How single edits reshape an antibody interface on a LAGLIDADG homing endonuclease domain

The target is a homing endonuclease LAGLIDADG domain-containing protein from Hadesarchaea archaeon, and the binder is an antibody Fv, a heavy and a light variable domain. Every structure here is computed, and every change in binding reflects how a structure prediction model scores that variant's interface; nothing has been measured. Residues are numbered straight along each chain.

Target sequence: MYQKERDWILGYLEAKGSFTLNMVRAKDRLYQNPAFFLSQKEREPLLLLRDLTGWGEVRKVGRLYRWEIRRKREVMMLLEFLEGGFRTPTKRRQYEKWKEAVLQWKQRGRS
Starting design: VH: QVQLVQSGPEVKKPGTSMKISCKASGFTWPPYEIQWVRQARGQRLEWIGWILKGYVYSNYAQKFQERVTITRDMSTSTAYMELSSLRSEDTAVYYCAAPGVFGPFLFYWGQGTLVTVSS VL: DIQMTQSPSSLSASVGDRVTITCRASQSKYKSVNWYQQKPGRAPKLLIYANSFLVSGVPSRFSGSGSGTDFTLTISSLQPEDFATYYCQQKRGDLETFGQGTKLEIK

Structure prediction before any mutation:
């Protein structure tokens, strides 16, 4: 059960997930605040992902729905969840770049 | 057999610290997180905090933020919870708990550790 | 600050009864509720996770439902081993909150 759910979620995130870097201004400096988005036209799978993980919000964006993980601590949990999980080289490279931003973001605040 | 085994009961004086261990054994994968929960006699469950396995990232309930430290030694599969500046109100059974392979669901629980704080 | 309110706080019922316990969150943004059973002197036992998923090995007479701020645990036909205290728990990413508990007693 738990391993099967983990494997399903990892596959879904690898296929459809998007690593983002949001620029945020603080005290006249710009910082990267990493986030994770997953869009698709059906709402119900995104609600299931949110409910199984306890992460993020589901919003309507145009004709699609989008699962958005933006809170620092949820992004840190996602980082831990994704570590070593991706099979495709392109997604692994995207993850590693995003991971650098997440770790820098962690250092800017309390852990 | 998958289990969490906690250190034995403690009797402490006010103003001192206590540290409880929680050893994970029988897991195919190290638990994704270890959480700590306490329960005073006749009271509700009270969440204290959690720690993740890989990046030494932890989070504490606001009530405990200034007095609690949760740590984890992956080489011994053991988590620790230390509570300082003890008060009589800290008398409770302290539990560690873990999800299975994944998720925020506390599927496995330690047997509990009674900590008594009295003069 | 998140609050989880269970009702009733205690309940007397007979073997064979149908029982419903409710849990209300103070904010509609919380996404999943877990249900635990606890007997005296024992650690809690997870029954239901993510609102409605039954943990493997938990009897099918237990079910969970709800969304938004209102969640329920139902026991369709009480058995002698079901007399215990029940807790809901809501998780929002990095924060955990337990309800105050519902003590289910034999009538």

The starting design sits across target helices and the loops beside them. From the heavy chain, CDR-H2 lies along the helix holding target Met76, Met77 and Glu80, with heavy Tyr55 reaching on to target Lys99 and Leu103. CDR-H3 covers target Tyr2, Arg6, Leu52 and Thr53. From the light chain, Tyr49 hydrogen-bonds to target Glu5, Phe53 packs on target Leu48 and Leu52, and Asp94 forms a salt bridge with target Arg73. Each variant below is built on the running best, the strongest design by prediction up to that point, and is compared with it.

1. What happens when heavy G100L, in CDR-H3, is paired with light V55G, in CDR-L2?
Result: predicted binding is stronger, and the variant becomes the running best. Heavy Gly100 makes only slight contact with target Tyr2, whereas Leu100 packs against it. Heavy Phe107 loses its own packing on Tyr2. Light Val55 has no lasting contact, and Gly55 just grazes Tyr2. A likely reason is the larger nonpolar side chain at heavy 100, though the two edits are not separated.

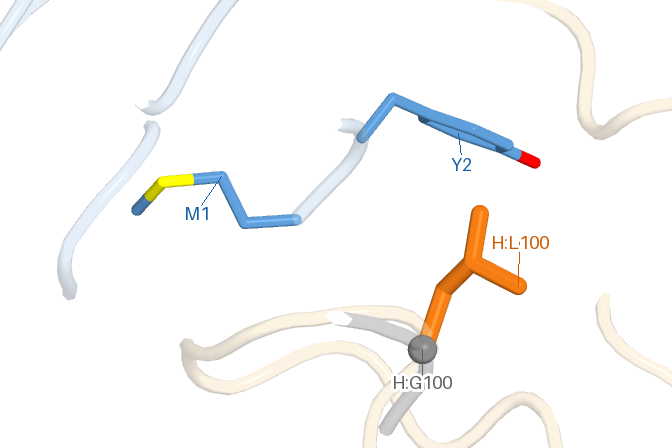
Heavy G100L in close-up, with the old side chain gray, the new one orange, and target Met1 and Tyr2 blue. Only one of the repeated predictions is pictured each time, with dashes for its possible hydrogen bonds; the description keeps to bonds found in a majority of the models.

2. Can the interface take heavy L52I in CDR-H2, light F53Y in CDR-L2 and light D94T in CDR-L3 together?
Result: the variant is predicted to bind much more weakly, so the running best stays. Before the edits, heavy Leu52 packs on target Met76, Met77 and Glu80, light Phe53 packs on target Leu48, and light Asp94 forms salt bridges with target Arg71 and Arg73. Afterwards the model finds no placement it trusts, so the new contacts cannot be read. Threonine has no charge to offer the two arginines, which may contribute, but the blame cannot be divided among three edits.

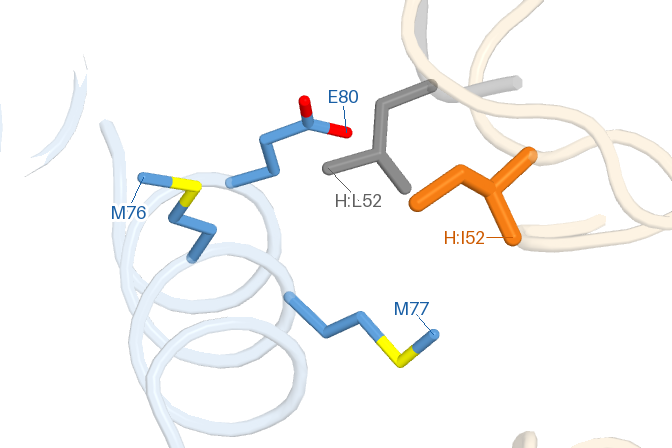
Heavy L52I in close-up, with target Met76, Met77 and Glu80.

3. How does the design respond to heavy F107L in CDR-H3, light Y49H in the framework and light R92H in CDR-L3?
Result: the score falls far below that of the running best, which is kept. Light Tyr49 had packed on target Tyr2, Glu5 and Leu52 and hydrogen-bonded to Glu5. Heavy Phe107 made only light contact with Tyr2, and light Arg92 sat near target Arg71, a like charge. The variant has no reliable pose. Tyr49 had the most contacts to lose, so its replacement is a plausible cause, but this combination cannot prove it.

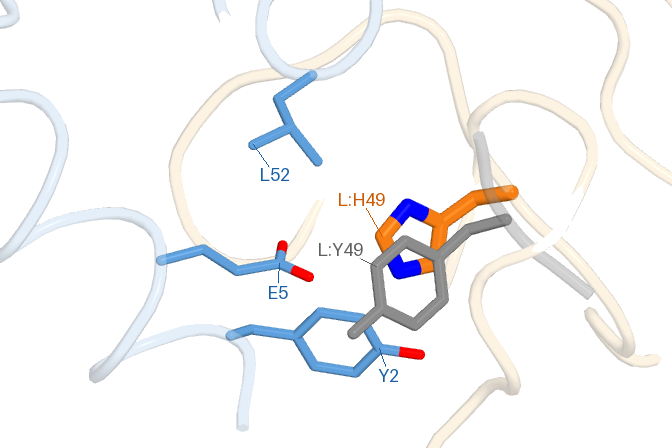
Light Y49H in close-up, with target Tyr2, Glu5 and Leu52.

4. What do heavy V101L and P104L, both in CDR-H3, do alongside light Y49Q?
Result: this variant is inferior by the score, and the running best is unchanged. Heavy Val101 had shared a backbone-to-backbone hydrogen bond with target Met1 and packed on target Tyr2 and Arg6. Heavy Pro104 had packed on target Thr53, and light Tyr49 had its contacts with Tyr2, Glu5 and Leu52. Again the model commits to no pose. Glutamine is polar but lacks tyrosine's aromatic ring, which may matter at light 49; the edits remain entangled.

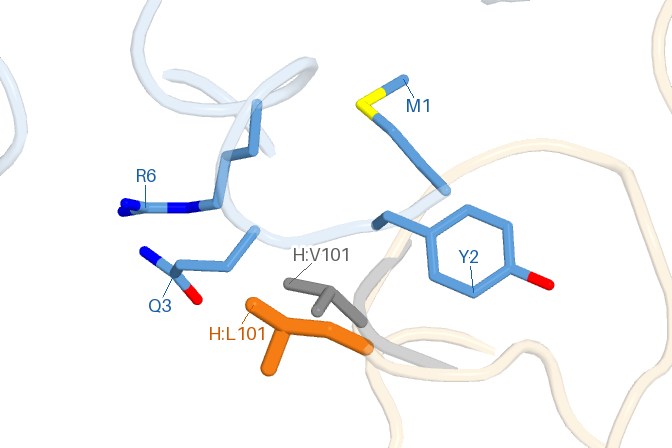
Heavy V101L, with the variant laid onto the earlier design's pose, near target Met1, Tyr2, Gln3 and Arg6.

5. Does a positive side chain suit CDR-H2 in heavy Y55R, made together with light K31W in CDR-L1?
Result: predicted binding is weaker, and the variant is not carried forward. Heavy Tyr55 had packed on target Leu79, Glu80, Lys99 and Leu103, with hydrogen bonds to target Glu83 and Lys99. Arg55 keeps only a slight touch on Glu80. Light Trp31 moves away from target Arg50 and packs on target Gly54, while heavy Leu52 loses Met76. An arginine near target Lys99 and Lys106 probably meets unfavorable like charge, though K31W may also play a part.

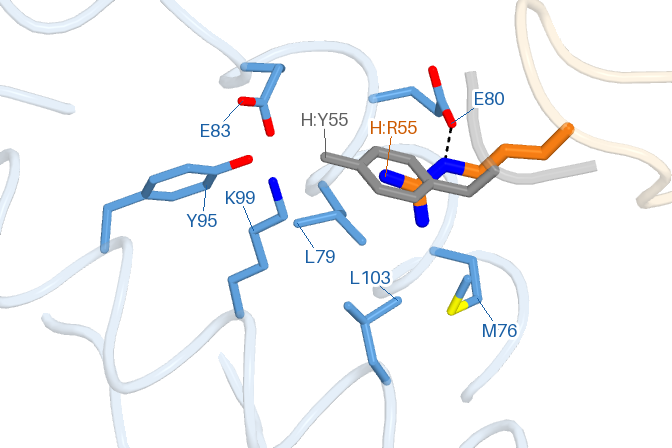
Heavy Y55R in close-up, with target Met76, Leu79, Glu80, Glu83, Tyr95, Lys99 and Leu103.

6. How do two polar replacements fare, heavy G54R in CDR-H2 and heavy V101Q in CDR-H3?
Result: the pair is predicted to improve binding and becomes the running best. The backbone of heavy residue 54 keeps its hydrogen bond to target Glu80, and the new arginine side chain packs on target Glu83. Gln101 hydrogen-bonds to target Gln3 but gives up Val101's contacts with Met1, Tyr2 and Arg6. Elsewhere, heavy Phe105 gains packing on Tyr2, and light Ser32 hydrogen-bonds to the backbone of target Asp51. Positive charge beside two glutamates is a reasonable explanation, but neither edit is tested alone.

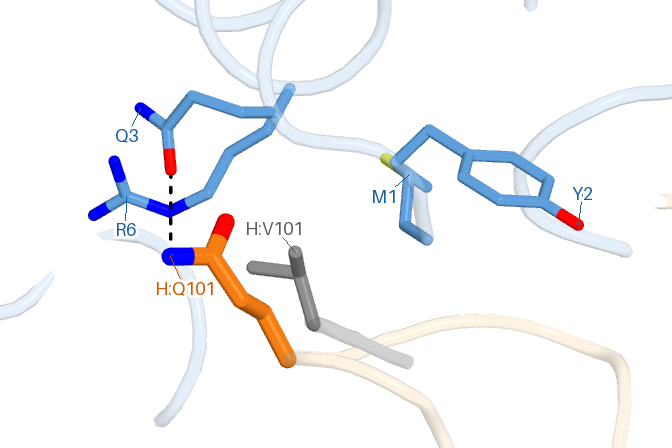
Heavy V101Q in close-up, with target Met1, Tyr2, Gln3 and Arg6.

7. What follows from heavy F105Y in CDR-H3 combined with light Y49L?
Result: the variant is predicted to bind more weakly, leaving the running best in place. Heavy Phe105 packs on target Met1 and Tyr2, while Tyr105 keeps only Tyr2. Light Leu49 has no lasting target contact, so the packing on Tyr2 and Glu5 and the hydrogen bond to Glu5 all go. Heavy Tyr32 gains packing on target Phe81, but heavy Gln101 loses Gln3. Leucine cannot form a side-chain hydrogen bond, which likely hurts here, with F105Y as a possible partner in the loss.

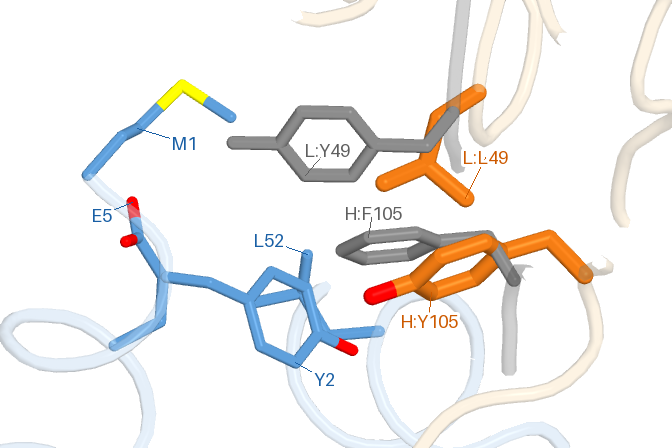
Light Y49L and heavy F105Y in close-up, with target Met1, Tyr2, Glu5 and Leu52.

8. What if heavy Y55W in CDR-H2 joins heavy F102G and P104N in CDR-H3?
Result: by the score this variant is superior, and it is the new running best. Trp55 packs on target Met76, Leu79, Glu80, Glu83, Lys99 and Leu103, but the hydrogen bonds made by Tyr55 disappear. Gly102 keeps the backbone pairing with target Met1 and drops Phe102's packing on Met77, Glu80 and Phe81. Asn104 hydrogen-bonds to the backbone of target Asp51, pairs backbone to backbone with Leu52, and packs on Thr53 and Gly54. Heavy Arg54 now forms a salt bridge with Glu80. Asparagine's polarity may help at 104, but credit belongs to the set.

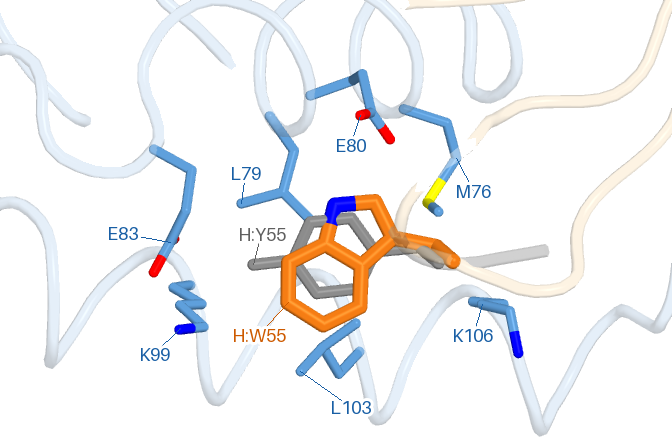
Heavy Y55W in close-up, with target Met76, Leu79, Glu80, Glu83, Lys99, Leu103 and Lys106.

9. Can smaller nonpolar residues replace aromatic ones in heavy Y57V, in CDR-H2, and heavy F107L, in CDR-H3?
Result: the two edits are predicted to impair binding, so the running best holds. Heavy Tyr57 packs on target Arg73, Met76 and Lys106; Val57 keeps the last two but loses Arg73. Leu107 packs on target Tyr2, which Phe107 hardly met. That gain does not rescue the score. The shorter, nonaromatic side chain at 57 may simply cover less of the target, though F107L could contribute.

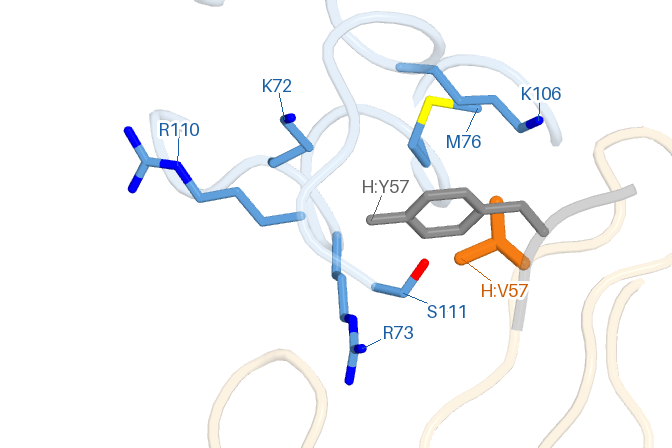
Heavy Y57V in close-up, with target Lys72, Arg73, Met76, Lys106, Arg110 and Ser111.

10. How does the interface take heavy R54H, heavy N104Q and light A50R, the last in CDR-L2?
Result: predicted binding is much weaker, and the variant is set aside. His54 still packs on target Glu80 and Glu83, but the salt bridge with Glu80 is gone. Gln104 hydrogen-bonds to the backbone of target Asp51 and Gly54, yet loses the backbone pairing with Leu52. Light Arg50 packs on Leu52 instead of Asp51, and nearby light Lys31, Ser32 and Tyr49 each lose a contact. Losing arginine's full positive charge at heavy 54 is one likely cost; the shares of the three edits are unknown.

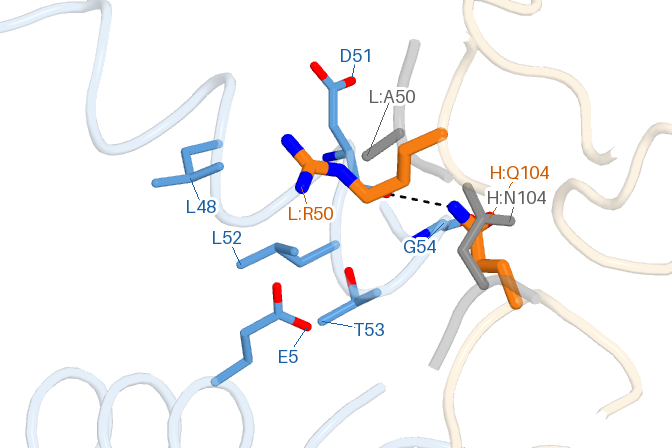
Heavy N104Q and light A50R in close-up, with target Glu5, Leu48, Asp51, Leu52, Thr53 and Gly54.

11. What does a negative charge do in CDR-H1, with heavy Y32D as the only edit?
Result: the score is essentially unchanged, and the running best stays as it was. Tyr32 hydrogen-bonds to target Arg6 and packs on target Glu80 and Phe81. Asp32 keeps only the packing on Glu80, where its charge matches the glutamate's, and heavy Arg54 loses its own packing there. These contacts would suggest a weaker variant, so they do not explain the level result.

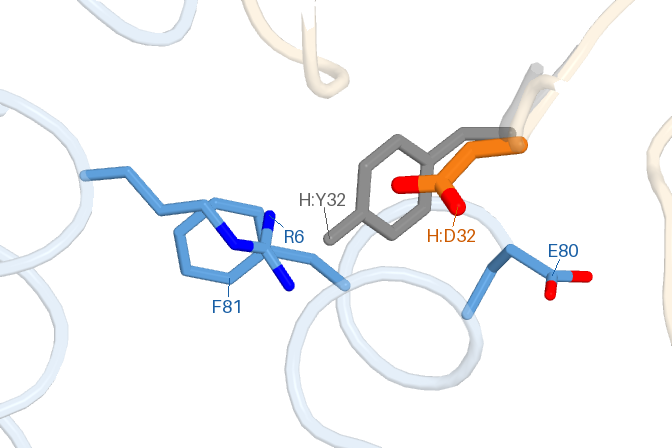
Heavy Y32D in close-up, with target Arg6, Glu80 and Phe81.

12. How much rests on one framework side chain, tested by light Y49A alone?
Result: this variant is predicted to bind far more weakly, and it is not kept. Tyr49 packs on target Tyr2, Glu5 and Leu52 and hydrogen-bonds to Glu5. With alanine the model no longer settles on a credible pose. Here the loss belongs to one edit. Alanine has neither the aromatic ring nor the hydroxyl, which probably accounts for it.

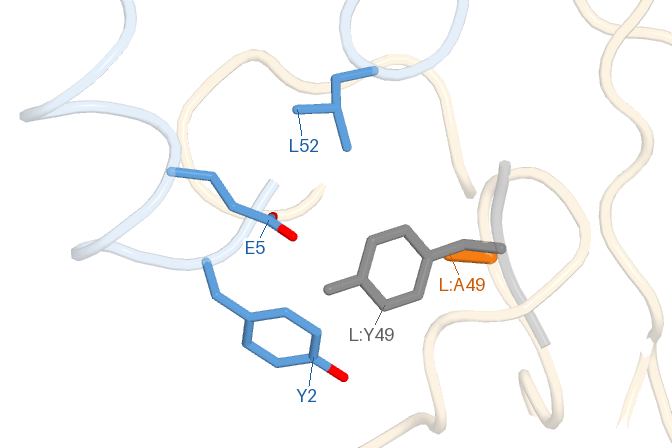
Light Y49A, with the variant laid onto the earlier design's pose, near target Tyr2, Glu5 and Leu52.

13. What if the positive charge in CDR-L3 is removed by light R92L alone?
Result: the variant is predicted to bind more tightly and becomes the running best. Arg92 sits near target Arg71, a like charge, while Leu92 has no lasting target contact. Heavy Ser58 gains a hydrogen bond to the backbone of target Ser111, and heavy Trp55 loses its packing on Glu80. Relief from repulsion between two positive charges is the likeliest reason, since leucine adds no contact of its own.

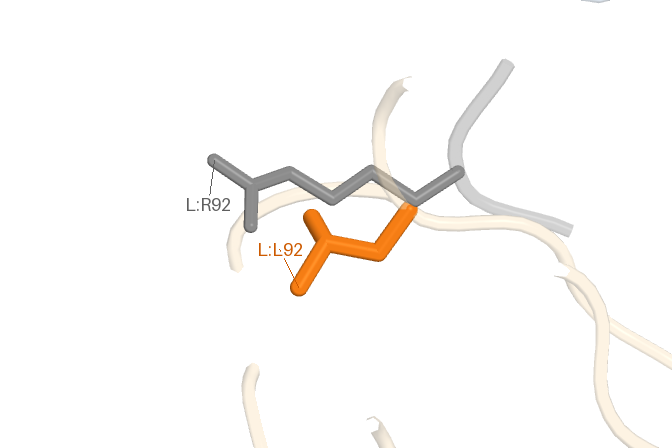
Light R92L, with the old binder laid onto the new pose and no target residue close enough to be drawn.

14. What happens with heavy Y57L, while light L92R restores the earlier arginine?
Result: predicted binding is weaker, and the running best remains. Heavy Tyr57 packs on target Lys72, Arg73 and Gln107, but Leu57 packs on Arg73 only. Light residue 92 has no steady contact in either form. Heavy Ser58 loses its bond to Ser111, and light Lys91 loses both its packing on target Gly54 and its hydrogen bond to that residue's backbone. Leucine's smaller reach at 57 and the returning positive charge at 92 could each contribute.

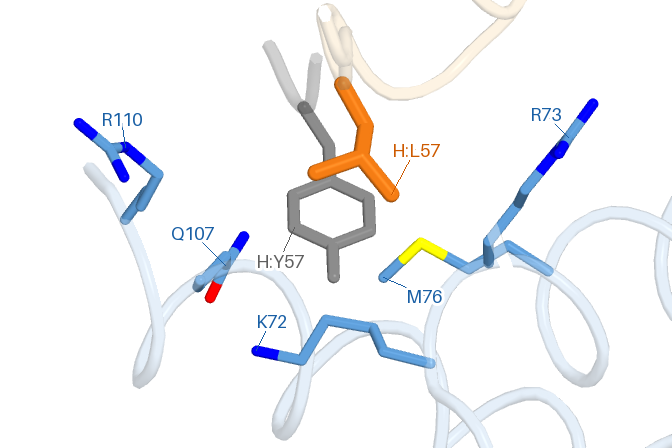
Heavy Y57L in close-up, with target Lys72, Arg73, Met76, Gln107 and Arg110.

15. How do heavy G103L in CDR-H3 and light K91T and E96Y in CDR-L3 work together?
Result: the combination is inferior by the score, and the running best is retained. Leu103 packs on target Tyr2, Arg6 and Leu52, where Gly103 made only slight contacts. Light Thr91 barely meets Gly54, losing the hydrogen bond to its backbone, and light Tyr96 gives up Glu96's salt bridge with target Arg73. The whole pose shifts, and heavy Glu33 loses its salt bridge with Arg73 too. Less negative charge around that arginine is a plausible cause, but the edits are not separated.

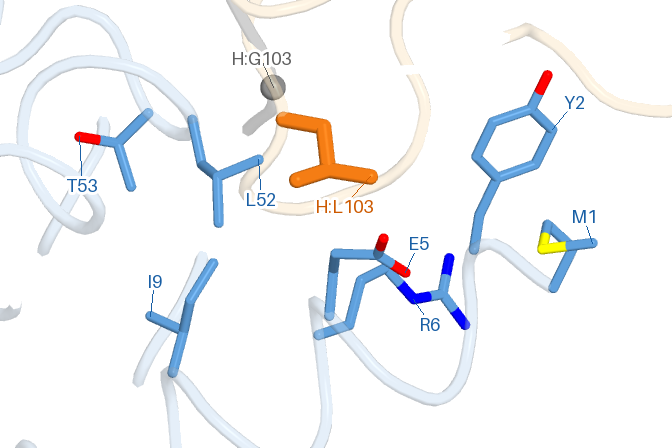
Heavy G103L in close-up, with target Met1, Tyr2, Glu5, Arg6, Ile9, Leu52 and Thr53.

The overall best is the variant from trial 13. It carries heavy G54R, Y55W, G100L, V101Q, F102G and P104N, with light V55G and R92L, and its predicted binding is much stronger than the starting design's.
Final design: VH: QVQLVQSGPEVKKPGTSMKISCKASGFTWPPYEIQWVRQARGQRLEWIGWILKRWVYSNYAQKFQERVTITRDMSTSTAYMELSSLRSEDTAVYYCAAPLQGGNFLFYWGQGTLVTVSS VL: DIQMTQSPSSLSASVGDRVTITCRASQSKYKSVNWYQQKPGRAPKLLIYANSFLGSGVPSRFSGSGSGTDFTLTISSLQPEDFATYYCQQKLGDLETFGQGTKLEIK

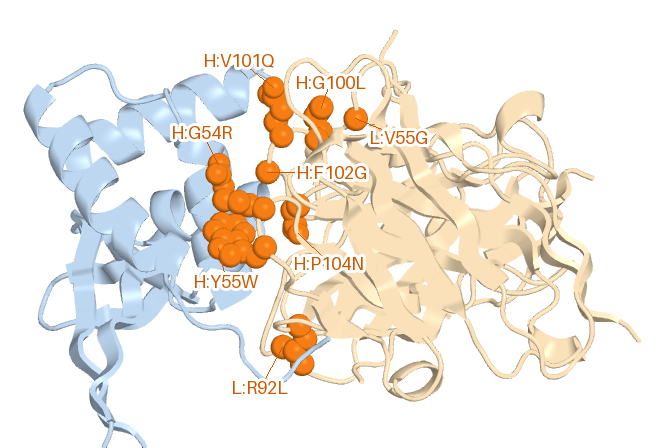
The whole final complex, with the target pale blue, the binder pale orange, and the side chains that differ from the start shown as orange spheres.

What does this target want from a binder? The predictions favor, above all, a tyrosine at light 49, touching target Tyr2, Glu5 and Leu52. Histidine, glutamine, leucine and alanine all score worse there, and alanine does so on its own.

Along the target helix with Met76 and Glu80, they favor a broad aromatic residue at heavy 55 and tyrosine at heavy 57. Arginine at 55, and valine or leucine at 57, appear only in weaker variants, always with other edits. Arginine at heavy 54 suits the acidic patch of Glu80 and Glu83, though it too was tried only in company. Heavy 32 looks tolerant, since aspartate there changes little.

Around target Arg73, and Arg110 beyond it, negative side chains fit: heavy Glu33 and light Glu96 form salt bridges with Arg73, and light Asp94 with Arg110. Variants that remove light Asp94 or Glu96 score worse, again in combinations. A positive charge at light 92, near target Arg71, is best avoided, as the single edit to leucine shows.

At the target's Met1 and Tyr2 and its Asp51 to Gly54 stretch, the predictions favor leucine at heavy 100, phenylalanine at heavy 105 and asparagine at heavy 104. Support for these is less certain, because none was tested alone.